# A nanobody on the tryptophan and aspartate face of an Actinomycetes monooxygenase

## The site

The residue that stood out most at this site was a tryptophan, a broad aromatic surface on a helix of the target. The target was an antibiotic biosynthesis monooxygenase from Actinomycetes, and the sequence may be one domain of it. The binder was a nanobody, which meets its target mainly through three loops, CDR1, CDR2 and CDR3. Structures and binding effects alike were computed, not measured: each effect was judged from how a structure prediction model rated the interface.

Target sequence: MVPLIAIVELHIDVTKADDAKTAIREMLSETRSFDGCERVDVLVDQDDPGHLRLYEVWETKEHNAAYSQWRRGPGRSTSLGPLLTTTPASAKFAVDDSI

Starting nanobody, the first parent: DVQLVESGGGLVQPGGSLRLSCAASESSFSLFAMAWYRQGPGEQRELVAVIRSSGEAKYADSVKGRFTISRDNAKNMVYLLMSNLRPEDTAVYYCNRYRGGPWGQGTQVTVSS

Predicted structure:
């Protein structure tokens, strides 16, 4: 099976950075424990401390799809949204080892 | 927000067996990988075994062949069957989601002659 990479764009309100990081840490505890999640790195834009990217590695796209469905229902977070300046955006990728 | 209650620990002689239980209150339990950890006196907490939602399991080298992790998704339970116990298995054992927190009180296992 081909691993799936999910990139999630987050823009935090820097005046609430400690609260935002706490909420992200709590959310990622669930993400990292979800079946099929292999790794999540939190990346910080070196030119913009309020711009974070989640680099998520999933065993398969089906595992990521199940996670996304769970986040739309029972796993919905209500604490992170007020701490962000934009709506999170997500994009999905596969690794191309031929390059 | 997940509540996990460990039980089944006790005092046992070397070579003995114990079965630990973990009761979870999480309604989405079947979607998560679950794990047992242990912390010996003066030591860092270490991973003992992990079980995926599929039932696939992995073990620390120190317990392979002696411990078996299992789960019952209908009952929201995780188990650790410990066989051929050794004094170095003495620790407080904790159940949690794999890479999760916070931690419960754990259950004490003491292996002593």
């Amino acid at each position: 099976m081909v691993p799936l990479i999910a990139i999630v764009e987050l823009h935090i309100d820097v005046t609430k950075a400690d609260d935002a990081k706490t909420a992200i840490r709590e959310m990622l505890s669930e993400t990292r424990s979800f079946d099929g999640c292999e790794r999540v790195d939190v990346l910080v834009d070196q030119d913009d401390p309020g711009h974070l990217r989640l680099y998520e590695v999933w065993e398969t796209k089906e595992h990521n799809a199940a996670y996304s469905q769970w986040r739309r229902g029972p796993g919905r977070s209500t604490s992170l949204g007020p701490l962000l300046t934009t709506t999170p955006a997500s994009a999905k990728f596969a690794v191309d080892d031929s390059i | 927000d997940v509540q996990l209650v460990e039980s089944g620990g006790g005092l046992v002689q070397p070579g003995g067996s114990l079965r630990l239980s973990c009761a979870a209150s999480e309604s989405s339990f079947s979607l998560f990988a679950m794990a047992w950890y242990r912390q010996g006196p003066g030591e860092q907490r270490e991973l003992v075994a992990v079980i995926r939602s599929s039932g696939e399991a992995k073990y620390a080298d120190s317990v392979k062949g002696r411990f078996t992790i299992s789960r019952d998704n209908a009952k929201n339970m995780v188990y650790l069957l410990m066989s051929n116990l050794r004094p170095e298995d003495t620790a407080v054992y904790y159940c949690n989601r794999y890479r999760g927190g916070p931690w419960g009180q754990g259950t004490q296992v003491t292996v002593s002659s």

Positions are counted straight along each chain, not in an antibody numbering scheme.

The tryptophan was W70. Near it ran a target loop with F34 and D35, flanked by a helix carrying E30 and S33 and followed by C37 and E38. In the parent, CDR1 covered the greasy part: S28 and L31 touched W70, and F32 lay against E30, S33, F34 and W70. CDR2 handled charge, with R52 in salt bridges to D35 and E59. CDR3 reached S33 through the backbone of Y98, while the side chain of R99 hydrogen-bonded to the backbone of C37 and E38.

## CDR1 and CDR2 around F34 and D35

The first mutant carried three changes: L to F at position 31, S to Y at position 53 and G to Q at position 101. In the parent, L31 rested on the target's F34 and W70 and shared a backbone hydrogen bond with D35. S53 sat against D35 and bonded to it through its own backbone, and G101 only grazed S29. Predicted binding was greatly reduced, and the parent stayed. The model did not settle on a placement for the new side chains, so their contacts could not be read. Crowding by the much larger tyrosine beside D35 is one possible reason, but the trio cannot be separated here.

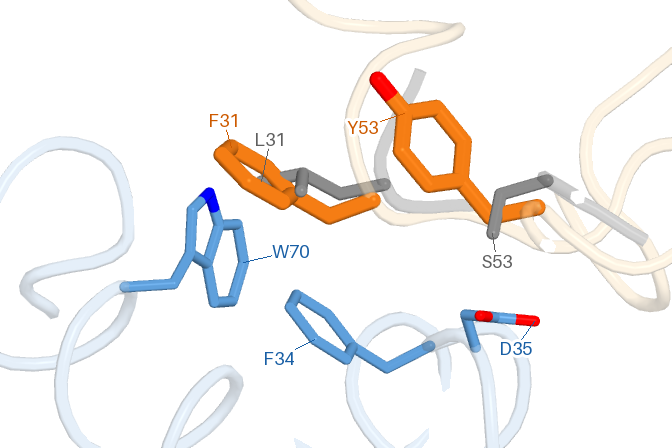
Close-up of L31F and S53Y, with the old side chains in gray, the new ones in orange and the target's F34, D35 and W70 in blue. The close-ups each come from a single predicted structure, whose polar contacts are dashed; the discussion ignores those that don't recur across predictions.

The next mutant combined L to F at position 31, F to N at position 32 and R to N at position 52. Together the old residues supplied the greasy contacts with the target's F34 and W70 and the salt bridges to D35 and E59. The changes were expected to hurt badly, and the parent was kept. Again the model gave no reliable placement. The likely reason is that the mutant gave up both an aromatic ring and a positive charge, though the shares of each are unknown.

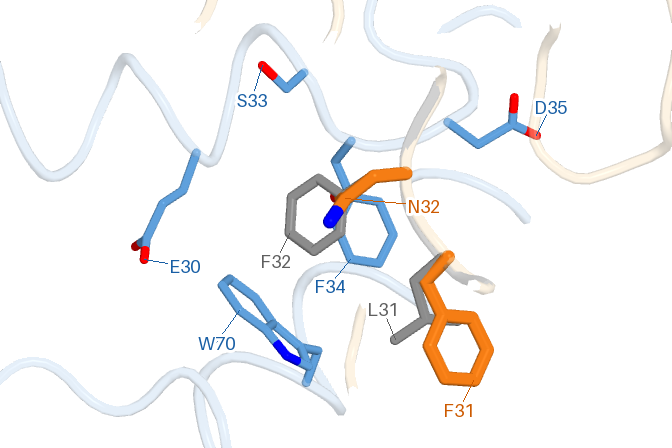
Close-up of L31F and F32N, the mutant laid onto the parent's pose, with the target's E30, S33, F34, D35 and W70.

A single change came next, S to G at position 30, in CDR1. This serine had no steady contact with the target. Predicted affinity was about the same, and the parent was not replaced. The glycine made no steady contact either, which fits a position where the side chain had little to lose.

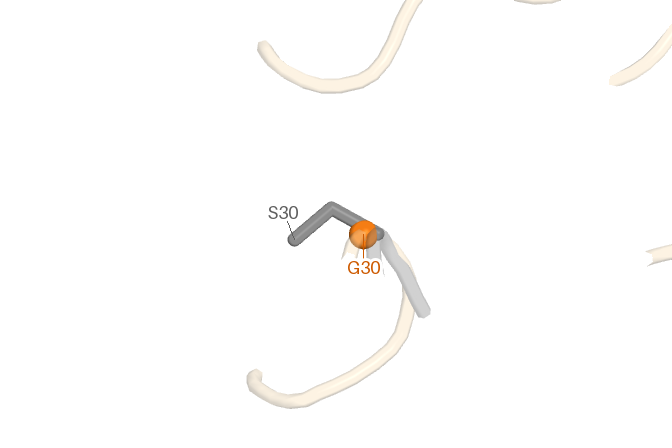
Close-up of S30G, with no target residue close enough to be drawn.

## CDR3 at the helix and the strand

Three tyrosines went into the next mutant: F to Y at position 32, R to Y at position 97 and G to Y at position 100. F32 held the aromatic contacts described above, R97 lay against the target's E30 and S33, and G100 lightly met S29 and S33. The mutant was predicted to destabilize the complex strongly, so the parent remained. No dependable contacts could be read for the tyrosines. Losing the positive charge of R97 beside the acidic E30 may have contributed, but three changes were made at once.

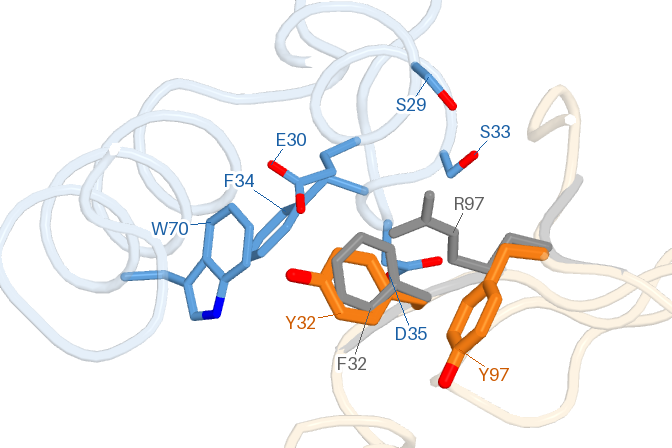
Close-up of F32Y and R97Y, the mutant laid onto the parent's pose, with the target's S29, E30, S33, F34, D35 and W70.

At position 99 the change was R to N, made alone. The side chain of R99 hydrogen-bonded to the target's backbone at C37 and E38. The predicted effect was strongly negative, and the parent stood. The model did not place the asparagine with confidence. Asparagine is much shorter than arginine and uncharged, so it probably could not replace that reach.

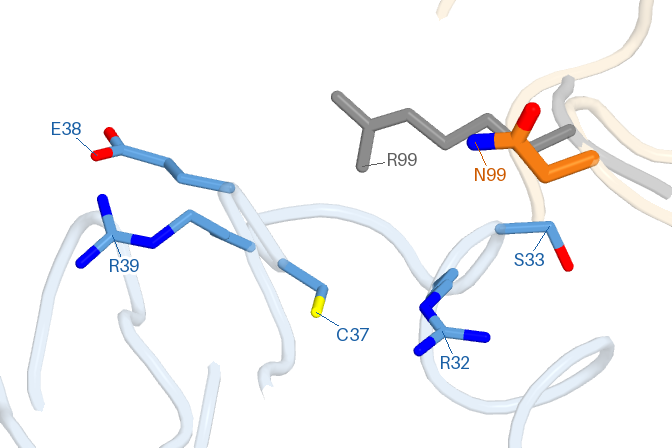
Close-up of R99N, with the target's R32, S33, C37, E38 and R39.

R to N at position 97 was also tried on its own. The parent's arginine sat against E30 and S33 on the target helix. Predicted affinity was much lower, and the change was not carried forward. The new contacts were again unreadable. The result suggests that a long, positively charged side chain mattered near E30.

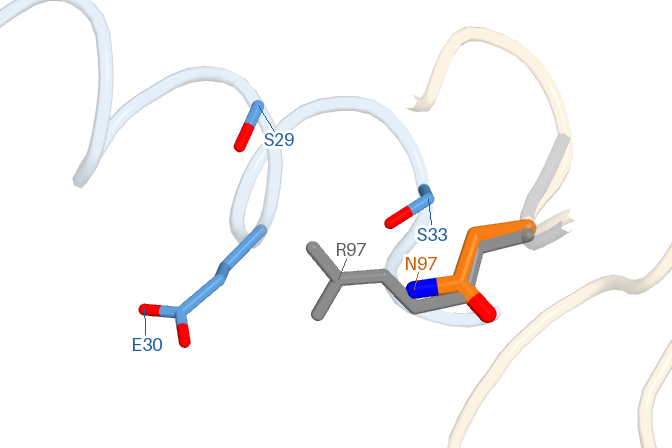
Close-up of R97N, with the target's S29, E30 and S33.

Another mutant joined F to Y at position 32, A to V at position 33 and Y to W at position 98. F32 touched E30, S33, F34 and W70, while A33 and Y98 each reached S33 through backbone hydrogen bonding. Predicted binding was essentially unchanged, and the parent was retained. Y32 kept E30, S33 and F34 but not W70. V33 kept its backbone bond and added contact with D35, and W98 kept the backbone bond to S33. Elsewhere, R97 gained a hydrogen bond to S33, and S28 lost its hydrogen bond to W70. Gains and losses may simply have offset each other.

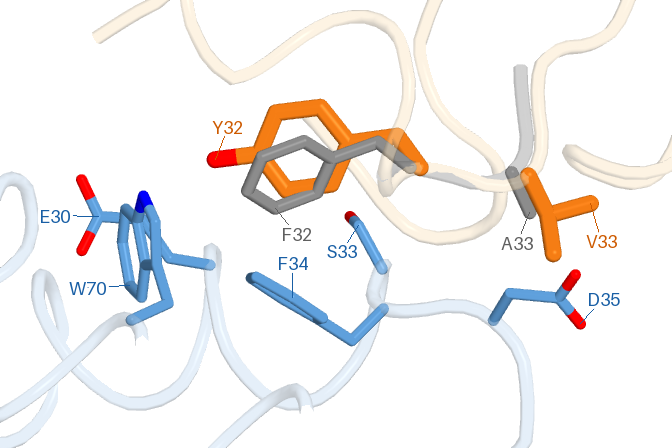
Close-up of F32Y and A33V, with the target's E30, S33, F34, D35 and W70.

L to I at position 31, Y to V at position 98 and R to K at position 99 made up the following mutant. L31 covered F34 and W70, Y98 bonded to S33 through its backbone, and R99 bonded to the backbone of C37 and E38. The combination was expected to hurt severely, leaving the parent in place. No trustworthy pose was available. Lysine keeps arginine's charge but has fewer groups for hydrogen bonding, which may be part of the loss; the other two changes could also have contributed.

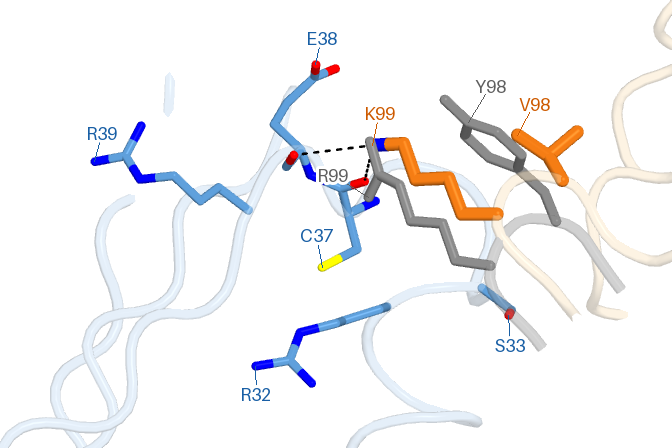
Close-up of Y98V and R99K, with the target's R32, S33, C37, E38 and R39.

## The aromatic and charged contacts of CDR1 and CDR2

F to L at position 32 was a lone change to the ring that lay against E30, S33, F34 and W70. Predicted binding fell sharply, and the parent was kept. The leucine's contacts could not be read with confidence. Since leucine is also greasy, the result hints that the flat aromatic ring itself was valuable beside the target's two aromatic residues.

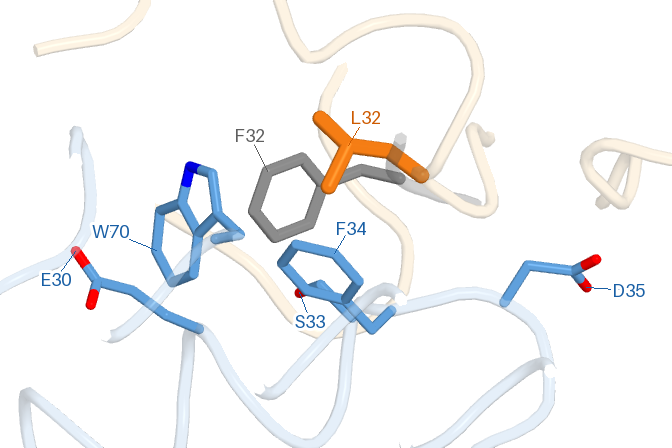
Close-up of F32L, with the target's E30, S33, F34, D35 and W70.

F to Y at position 32 then returned alongside A to L at position 33 and R to N at position 52. The old residues provided, in turn, the aromatic contacts, a backbone bond to S33, and salt bridges to D35 and E59. This mutant was predicted to destabilize the complex by a wide margin, and the parent did not change. The model was unsure of the new arrangement. Loss of the positive charge facing two acidic residues is a plausible cause, although the bulkier leucine cannot be ruled out.

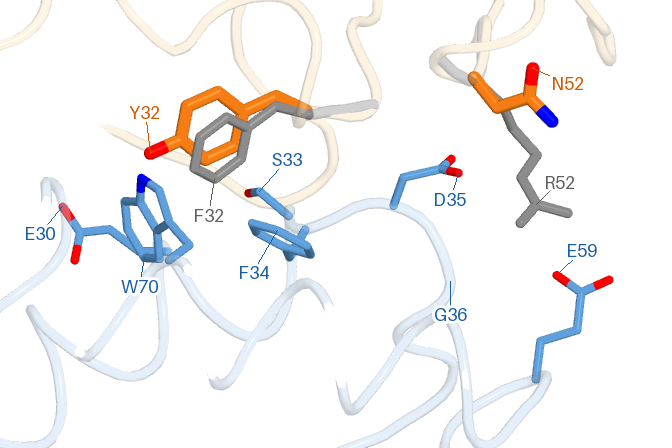
Close-up of F32Y and R52N, the mutant laid onto the parent's pose, with the target's E30, S33, F34, D35, G36, E59 and W70.

In CDR2, S to F at position 53 was tested singly. S53 sat against D35 and bonded to it through its backbone. The predicted effect was heavily negative, so the serine stayed. No clear contacts emerged for the phenylalanine. A large, greasy ring was probably a poor match for a small space beside a charged aspartate.

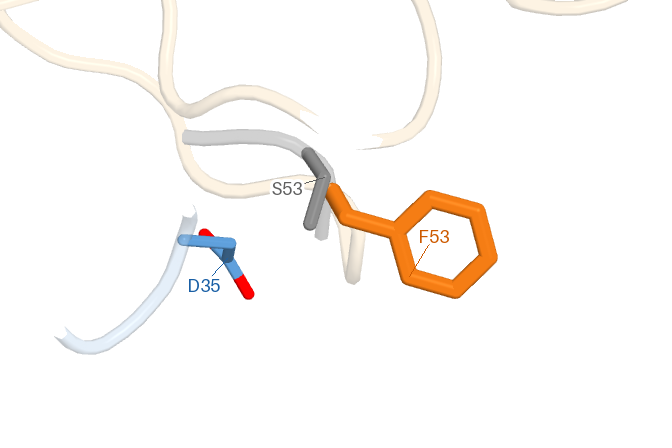
Close-up of S53F, with the target's D35.

L to F at position 31 now appeared without partners. The leucine touched F34 and W70 and shared a backbone hydrogen bond with D35. This time the change was expected to help, by a clear margin, and the mutant became the parent. F31 kept the same listed contacts, so they do not explain the gain; a larger aromatic surface against F34 and W70 is a possible reason.

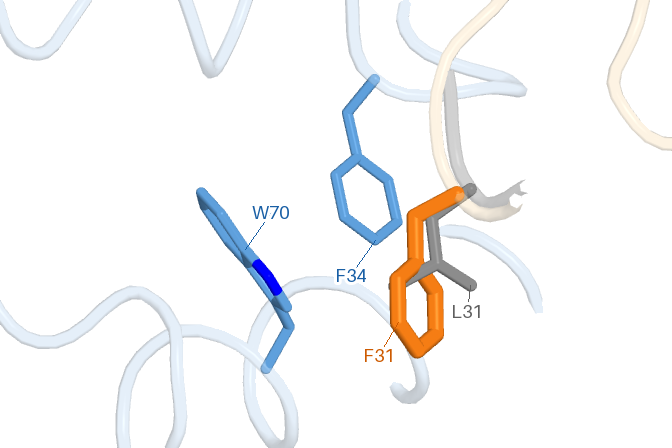
Close-up of L31F, with the target's F34 and W70.

From that parent, the next mutant reversed position 31, F to L, and added A to V at position 33 and S to D at position 54. F31 covered F34 and W70, A33 had its backbone bond to S33, and S54 had no steady contact with the target. Predicted affinity was far higher, and all three changes were carried forward. L31 kept the contacts of F31. V33 kept the backbone bond and also touched D35, D54 still met nothing steadily, and the side chain of R99 gained a hydrogen bond to the backbone of the target's R32. The extra bulk of valine may have helped fill space at D35, but the contacts do not show what D54 contributed, and no mutant separated the three.

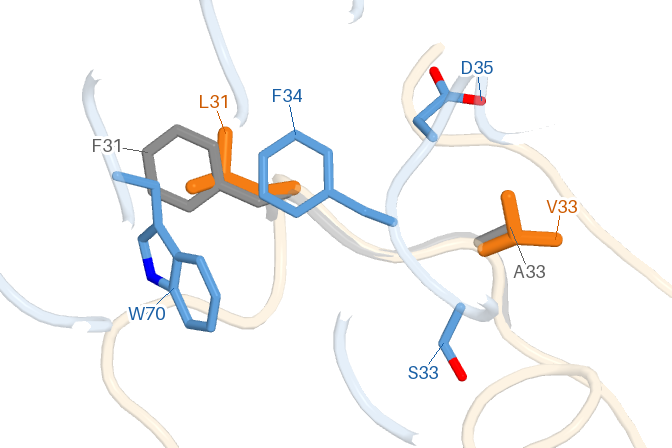
Close-up of F31L and A33V, with the target's S33, F34, D35 and W70.

## The ring at position 32 and the tip of CDR3

On the new parent, F to I at position 32 was made alone. The phenylalanine still spanned E30, S33, F34 and W70. Predicted binding was reduced, and the parent held. I32 touched only S33 and F34. The hydrogen bond to W70 passed from S28 to S27, S28 moved against F34, and S53 bonded to D35 through its backbone. These gains did not make up for the loss, probably because isoleucine lacks an aromatic ring to set against W70.

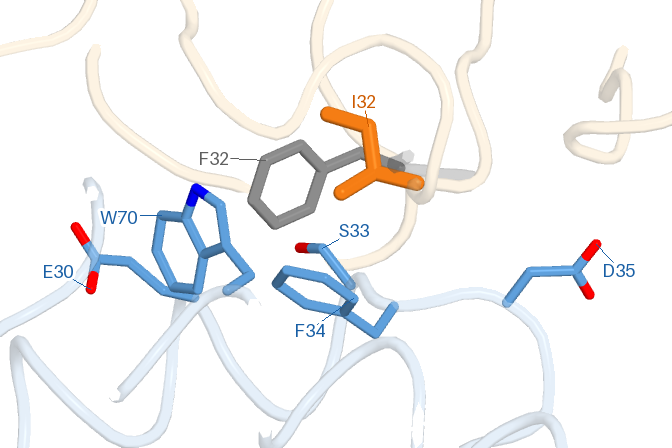
Close-up of F32I, with the target's E30, S33, F34, D35 and W70.

A more polar mutant carried F to R at position 32, Y to H at position 98 and G to N at position 100. The parent had its aromatic contacts at 32, a backbone bond from Y98 to S33, and light contact from G100 to S29 and S33. The complex was predicted to be strongly destabilized, and the parent was unchanged. The binder's new R32 formed a salt bridge with E30, bonded to its backbone and to S33, and still touched S33 and F34. H98 met the target's R32 and S33 only lightly, without the backbone bond, and N100 reached S29. R97 formed a salt bridge with E30 but left S33, while S53 gained a backbone bond to D35. S28 lost its hydrogen bond to W70, and L31 no longer touched that tryptophan. The new polar contacts probably did not repay the weakened cover over W70.

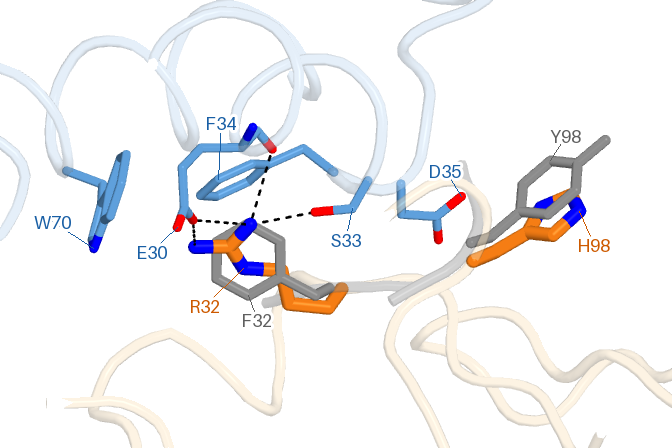
Close-up of F32R and Y98H, with the target's E30, S33, F34, D35 and W70.

Another mutant combined L to I at position 31, Y to H at position 98 and G to Y at position 101. L31 lay on F34 and W70, Y98 bonded to S33 through its backbone, and G101 just met S29. Predicted affinity was lower, and none of the changes was kept. I31 and H98 preserved the listed contacts of the residues they replaced, Y101 settled against the target's R25, and S53 gained a backbone bond to D35. Nothing in these contacts accounts for the drop.

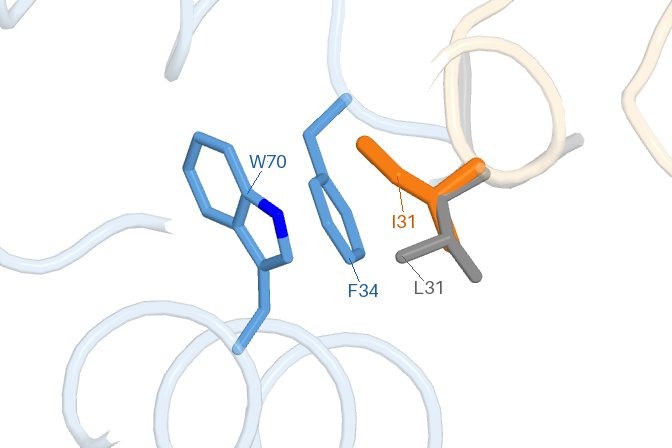
Close-up of L31I, with the target's F34 and W70.

## The final complex

The best design overall was the parent that had gained V33 and D54 and regained L31. It differed from the starting nanobody only by A to V at position 33 and S to D at position 54. Its predicted binding was far better than the start's, though the model was only moderately confident in the interface.

Final design: DVQLVESGGGLVQPGGSLRLSCAASESSFSLFVMAWYRQGPGEQRELVAVIRSDGEAKYADSVKGRFTISRDNAKNMVYLLMSNLRPEDTAVYYCNRYRGGPWGQGTQVTVSS

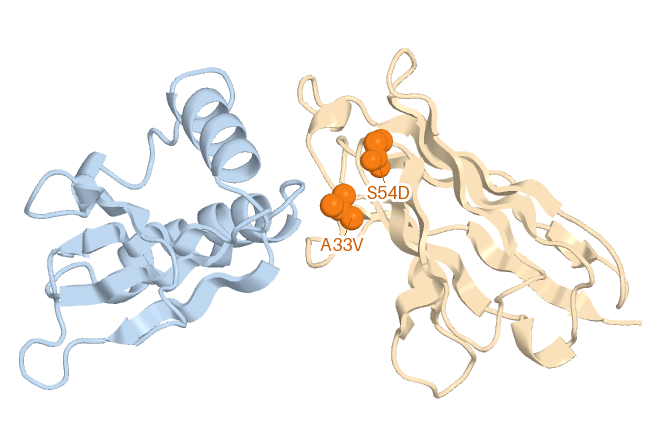
The whole final complex, with the target in pale blue, the nanobody in pale orange and the side chains that differ from the start as orange spheres.

## What this target wants from a binder

The predictions favored an aromatic ring at position 32, set against the target's F34 and W70. Leucine and isoleucine each lost ground alone, and arginine did so in company. Tyrosine was tolerated in one combination but appeared in two poor ones. Position 31 favored a greasy side chain: phenylalanine helped alone in the starting background, yet the best design used leucine. Isoleucine appeared only in losing combinations.

Valine at position 33 looked suitable beside D35, but it was never tested alone. Nor was aspartate at position 54, whose role remains open. Position 53 favored a small residue, since phenylalanine there was costly alone.

The arginines at 97 and 99 appeared important, because asparagine at either one sharply reduced predicted binding. The first suits acidic E30, and the second reaches the target's backbone around C37 and E38. R52 faces D35 and E59 and is best kept, though its loss was seen only alongside other changes. At position 98, the backbone bond to S33 seems worth preserving, but no side chain there was tested alone. Larger residues at 100 and 101 appeared only in losing combinations, so glycine is the cautious choice, while position 30 seemed indifferent to losing its serine.

Overall, the predictions favor an aromatic and greasy CDR1 over F34 and W70, positive charge facing the acidic residues, and little bulk in CDR2 at D35. Whether any of these nanobodies really binds is unknown.